The target is a bacterial four-helix bundle protein, and the sequence shown may be just one domain of it.

Target sequence: MQDYHQLDIWNRAMDYAVAVYEFVASLPEQEKYNLASQLRRAVTSAPLNIAEGCGAASNTEFGRFLGYAYRSLKEVVTALELCERLYRSLPPDRMHSLINEGNQISKMTYGLMQKVDPGDHLR

The starting design, a 64-residue minibinder: VKDFELILKEEEVNEDGRISVTVTNIFYHSLDPKVKDRTVYEFTLWFTPEQVAKLKKLAKLVNA

The site lies mainly along two target helices. One presents W10, M14, V18 and Y21 to the binder's helix. The other presents R41, T44, L48, A51 and E52 to the binder's three strands.

All structures and binding effects described here are computed estimates, and none has been tested by experiment. Each candidate is made from the incumbent, the best design so far, and compared with it. Mutations always refer to the binder.

## Candidate 1: F27I

F27, on the binder's second strand, rests against target R41. F27I vs. the incumbent: about equivalent in predicted binding, so the starting design stays. The smaller isoleucine makes no lasting contact with the target, which suggests that the ring's contact with R41 contributes little.

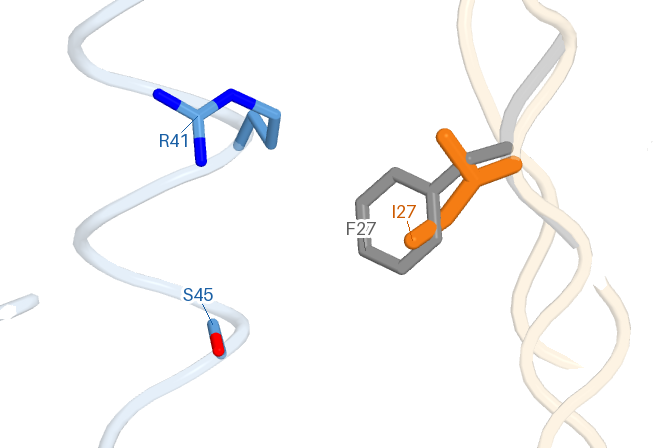
F27I beside target R41 and S45, with the old side chain in gray, the new one in orange and target residues in blue. Throughout, dashed lines are the polar contacts of just the one model drawn; only those that persist from model to model count as bonds in the text.

## Candidate 2: L61H

L61, near the end of the binder's helix, lies against target V18 and Y21. With L61H in place, the binder is predicted to bind far more loosely, and leucine is kept. No reliable pose emerges, so there are no new contacts to read. A polar ring is plausibly a poor substitute for leucine on this hydrophobic patch.

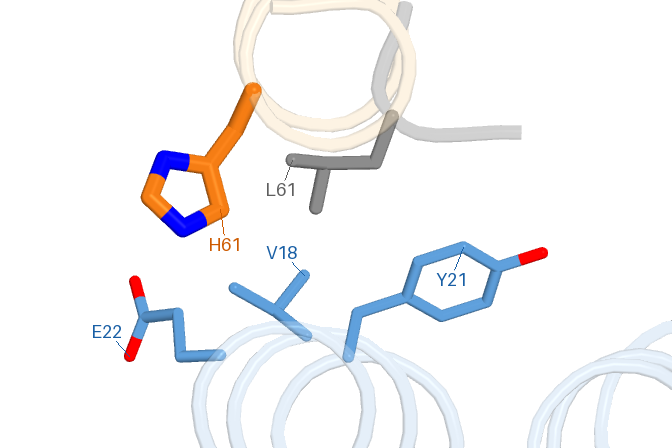
L61H, laid onto the incumbent's pose, near target V18, Y21 and E22.

## Candidate 3: F43R

F43, on the third strand, covers target A51 and E52. If the binder is given F43R, it is expected to bind worse, so the mutation is dropped. Arginine forms a salt bridge with E52 but leaves A51, and some contacts elsewhere rearrange. An exposed ion pair competes with water and probably cannot repay the lost nonpolar packing.

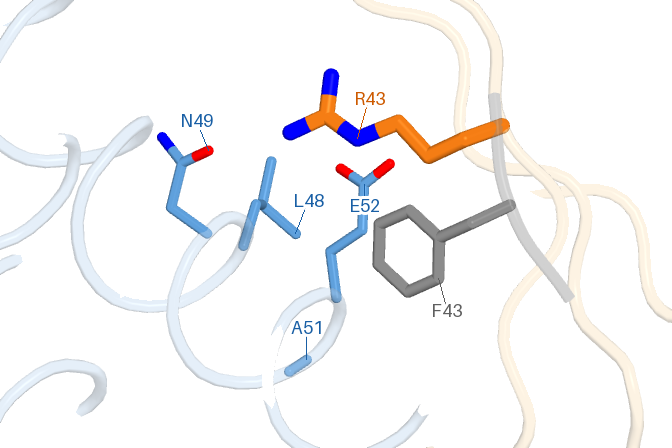
F43R with target L48, N49, A51 and E52.

## Candidate 4: Y41Q

The binder's Y41, also on the third strand, has no persistent contact with the target. The modeled grip of the Y41Q variant tightens, and it becomes the incumbent. Glutamine hydrogen-bonds to target N49 and E52, while binder F43 now also reaches target L48. An amide can both donate and accept hydrogen bonds, and it seems to fit this polar spot better than the bulky tyrosine.

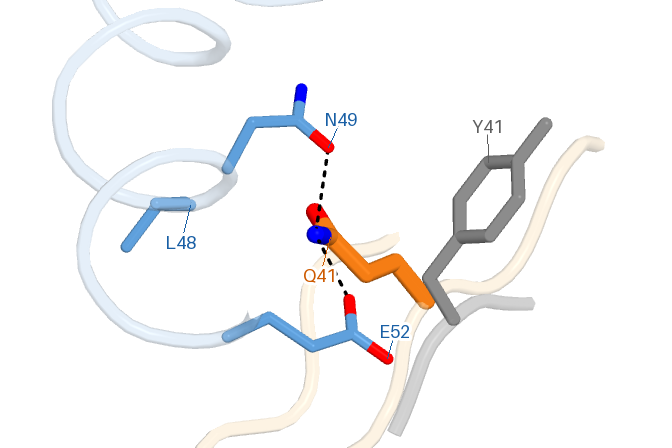
Y41Q with target L48, N49 and E52.

## Candidate 5: Q41I+K54S

Binder Q41 bonds to target N49 and E52. K54, on the binder's helix, lies along target W10, N11 and M14 and forms a salt bridge with D15. Q41I+K54S vs. the incumbent: predicted to be far weaker, and not retained.

I41 only grazes E52, S54 only brushes W10 and M14, and binder L58 loses target A17. Isoleucine's side chain cannot hydrogen-bond, and serine lacks lysine's reach and charge. Either loss could matter, and their shares cannot be separated.

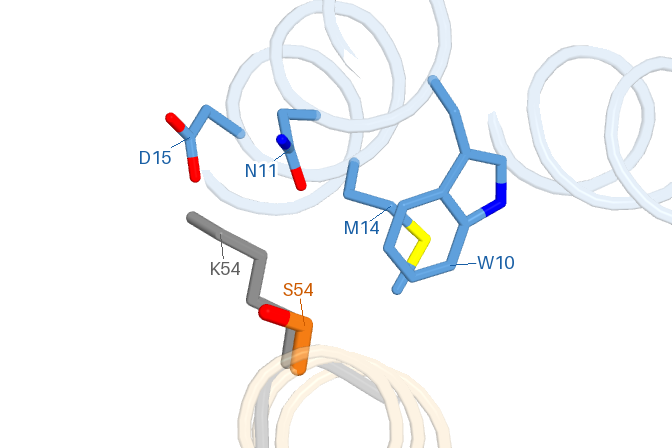
K54S with target W10, N11, M14 and D15.

## Candidate 6: F4Y+L6Y

On the incumbent's first strand, F4 touches target T44 and L6 touches target L48. Once F4Y+L6Y is introduced, the binder is predicted to hold the target far more loosely, so the incumbent stands. The binder shifts position, and neither tyrosine finds a stable partner. The added bulk or hydroxyl groups may be hard to accommodate in the original pose, though neither mutation can be singled out.

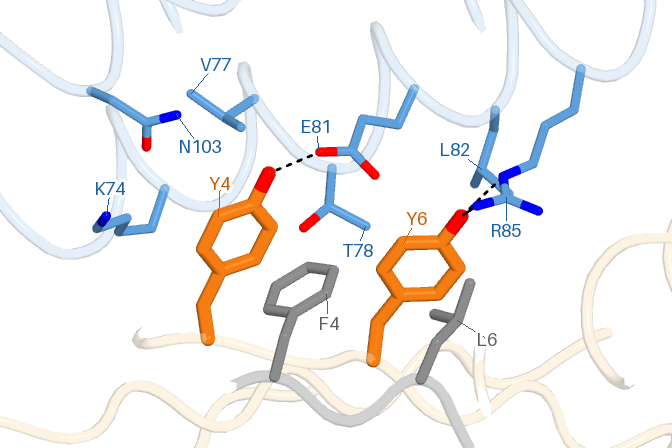
F4Y+L6Y, with the old binder laid onto the new pose, near target K74, V77, T78, E81, L82, R85 and N103.

## Candidate 7: L6I+F43Y

Binder L6 and F43 share target L48, and F43 also covers A51 and E52. Given L6I+F43Y, the binder is expected to bind far worse, and neither mutation is kept.

I6 still meets L48, but Y43 retains only A51 and E52. Binder Q41 loses its bond to target N49, and binder L58 loses target A17 and Y21. These chemically modest changes appear to disturb the fit as far away as the binder's helix.

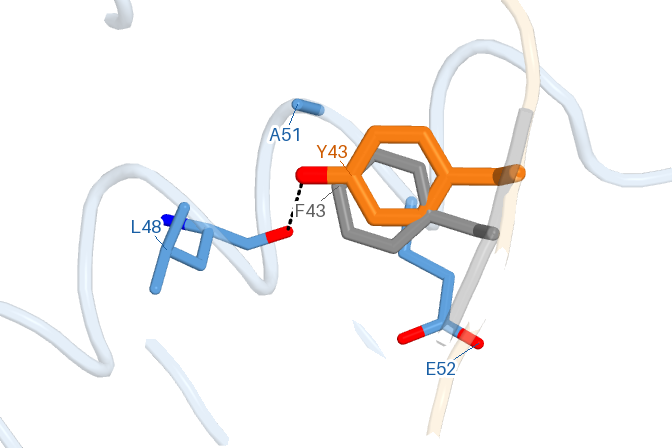
F43Y with target L48, A51 and E52.

## Candidate 8: F27L+F47I

Binder F27 leans on target R41, while F47, on the third strand, just brushes target W10. The predicted grip of the F27L+F47I variant loosens, and the incumbent remains.

L27 keeps the R41 contact, but I47 has no regular partner. Binder K54 and L55 both lose target W10, and K54 also loses M14. Since position 27 tolerates isoleucine, one possibility is that F47 helps seat the binder's helix, although F47I is not tested alone.

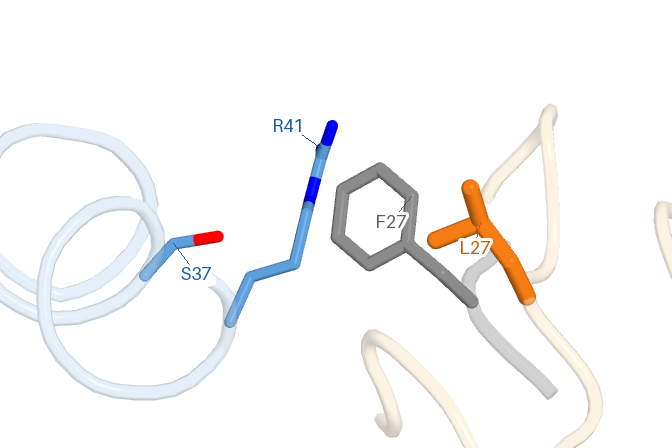
F27L with target S37 and R41.

## Candidate 9: F43H+K57T

Binder F43 spans target L48, A51 and E52, and K57, on the binder's helix, touches target V18. F43H+K57T vs. the incumbent: far weaker by prediction, so the pair is discarded. The modeled pose is too uncertain for contacts to explain the result. In general, histidine is more polar than phenylalanine and threonine is less suited to helices than lysine, so either could contribute.

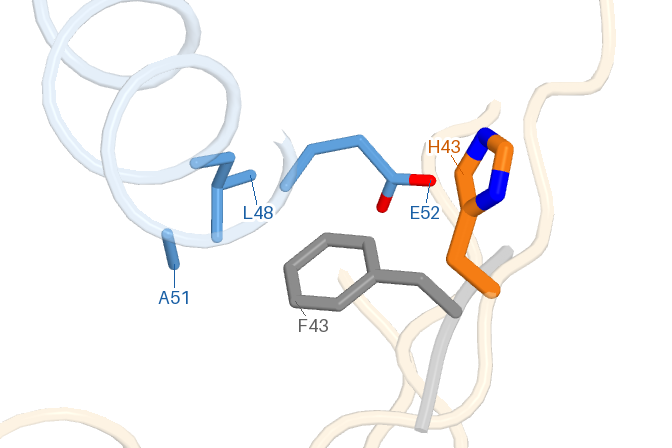
F43H with target L48, A51 and E52.

## Candidate 10: F4L+F43Y

Binder F4 meets target T44, and F43 sits over target L48, A51 and E52. With F4L+F43Y in place, the binder is predicted to bind more loosely, and the incumbent is unchanged.

L4 reaches target R40, R41 and T44, and binder D3 and Y28 gain backbone hydrogen bonds with R41. Y43 keeps A51 and E52 but trades its packing against L48 for a hydrogen bond to that residue's backbone. The added contacts do not explain the decline. Lost packing against L48, shared with candidate 7, is a possible cause.

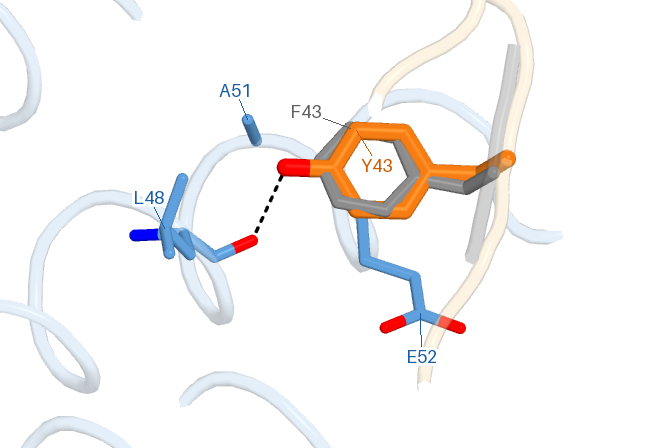
F43Y beside target L48, A51 and E52.

## Candidate 11: L61R

Binder L61 nestles against target V18 and Y21. If the binder is given L61R, it is expected to bind far worse, so leucine again stays. As with histidine, the binder cannot be placed with confidence. Together, these single mutations suggest that the patch needs a nonpolar partner, probably because burying a polar or charged group there is costly.

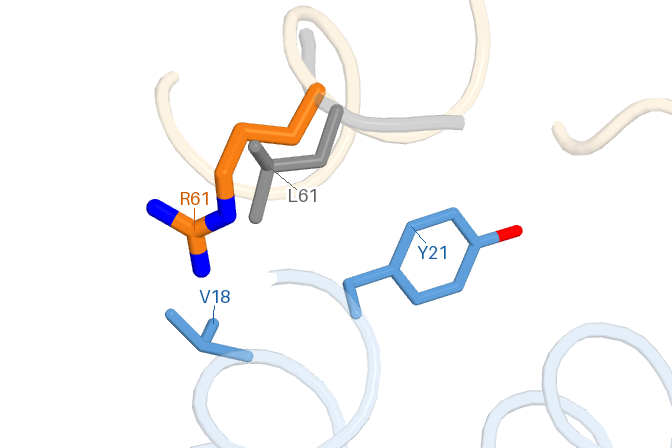
L61R, laid onto the incumbent's pose, near target V18 and Y21.

## Candidate 12: D3Q+Q51Y

D3, in a binder loop, hydrogen-bonds to target S37 and forms a salt bridge with R40. Q51, on the binder's helix, touches target W10. The computed grip of the D3Q+Q51Y variant neither tightens nor loosens appreciably, so the incumbent stays.

Q3 keeps the S37 bond and touches target Y33, but the salt bridge is gone. Y51 lies against target H5, W10 and N11, bonding to N11 and the backbone of H5. Meanwhile binder F4 moves from target T44 to S37, L6 leaves L48, and K54 leaves M14. The gains and losses may simply cancel.

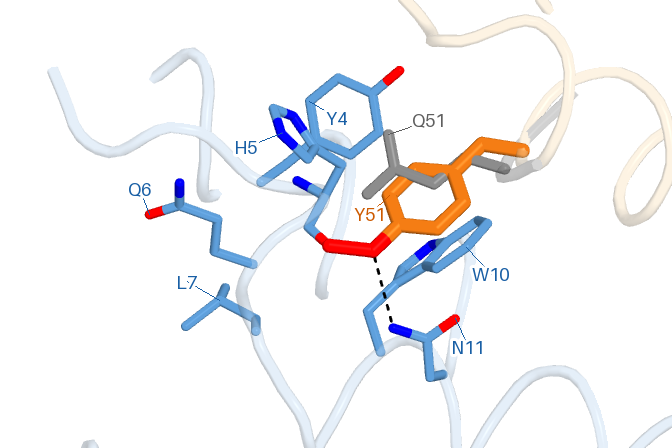
Q51Y with target Y4, H5, Q6, L7, W10 and N11.

## Candidate 13: F43W+L61Y

Binder F43 covers target L48, A51 and E52, and L61 covers target V18 and Y21. F43W+L61Y vs. the incumbent: predicted to be far weaker, and set aside.

The larger rings keep those partners and add hydrogen bonds, W43 to target E52 and Y61 to target E22. However, binder Q41 loses its bonds to N49 and E52. Tryptophan may crowd the nearby glutamine, though tyrosine at 61 could carry its own cost.

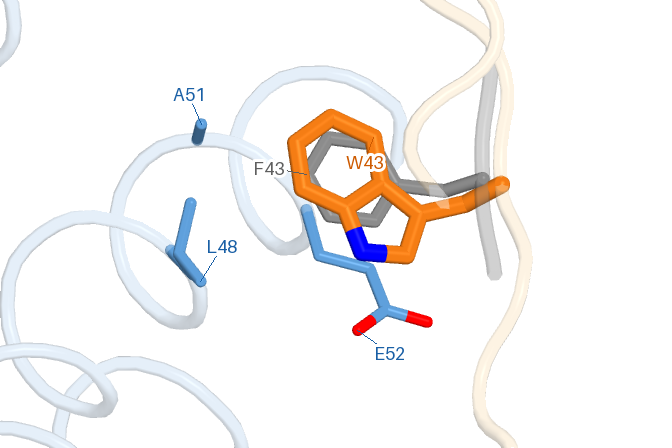
F43W with target L48, A51 and E52.

## Candidate 14: F4S+F27E

Binder F4 touches target T44, and F27 rests on target R41. Once F4S+F27E is introduced, the binder is predicted to bind more tightly. This candidate, which also carries Y41Q, becomes the incumbent.

S4 only skims target Y21, while E27 lies against R41 without a modeled salt bridge, so contacts alone do not explain the gain. A negative charge may suit the surroundings of target R40 and R41, and shedding exposed aromatic rings may help. Neither mutation can be credited on its own.

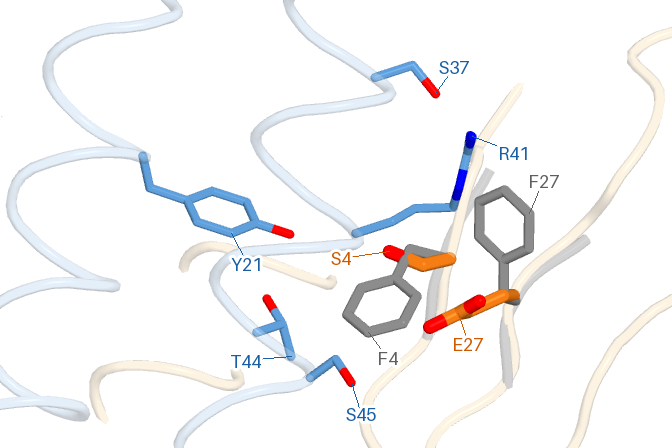
F4S+F27E with target Y21, S37, R41, T44 and S45.

## Candidate 15: F43K

In the new incumbent, F43 still spans target L48, A51 and E52. If the binder is given F43K, it is expected to bind far worse, and phenylalanine is retained.

Lysine touches only E52, and binder Q41 loses its bonds to N49 and E52. New contacts from binder V1 to target Y33 and from F47 to A51 do not compensate. The phenyl ring probably both covers the nonpolar surface and helps keep Q41 in position.

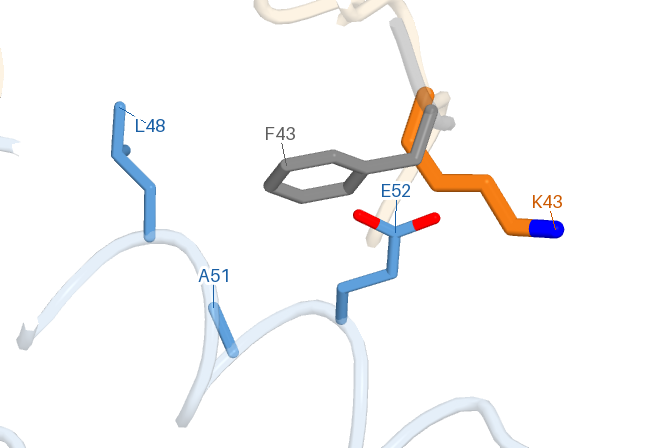
F43K with target L48, A51 and E52.

## Candidate 16: L6I+E27R

Binder L6 contacts target L48, and E27 contacts target R41. The predicted grip of the L6I+E27R variant loosens, so the incumbent stands.

Those contacts persist, but R27 puts a positive charge beside R41. Binder D3 gains a salt bridge with R41, while binder K54 loses target M14 and L58 loses Y21. Charge repulsion is a reasonable explanation, although L6I, also present in candidate 7, may share the cost.

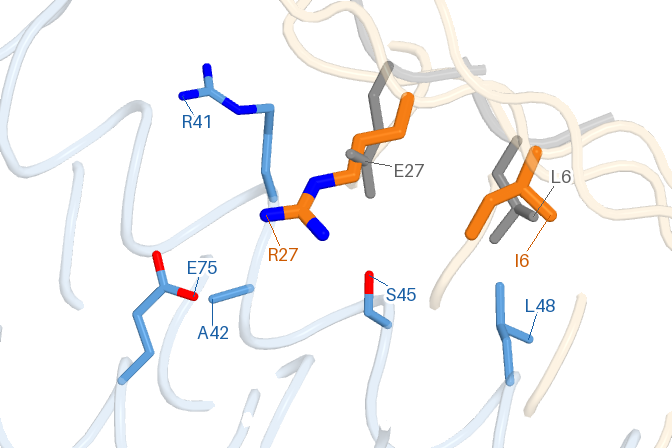
L6I+E27R with target R41, A42, S45, L48 and E75.

## The best design and its interface

The best design overall is candidate 14, which differs from the start by F4S+F27E+Y41Q. It is predicted to bind far better than the starting design, and its interface is modeled with confidence.

Final sequence: VKDSELILKEEEVNEDGRISVTVTNIEYHSLDPKVKDRTVQEFTLWFTPEQVAKLKKLAKLVNA

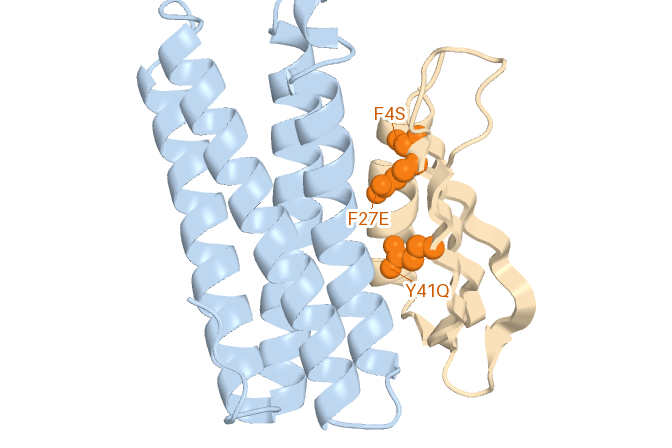
The whole final complex, with the target in pale blue, the binder in pale orange and the side chains that differ from the start as orange spheres.

The predictions favor a binder that covers the nonpolar surface of both target helices. On the binder's helix, L55, L58, L61 and V62 line the stretch from target W10 to Y21, with the clearest evidence for leucine at 61. K54 adds a long side chain whose charge meets target D15. On the strands, phenylalanine is favored at 43, over target L48 and A51, with L6, N25 and L45 completing that patch.

At the polar edges, the predictions favor glutamine at binder position 41, bonded to target N49 and E52. They also favor serine at 4 together with glutamate at 27, the latter beside target R41.

They argue against polar or charged residues at binder position 61 and positive charges at 43. Less certainly, because the evidence comes from paired mutations, they discourage other rings at 43, replacing L6 or F47, shortening K54 and placing a positive charge at 27. Above all, they favor preserving the nonpolar packing and the hydrogen bonds of Q41 over adding new contacts at their expense.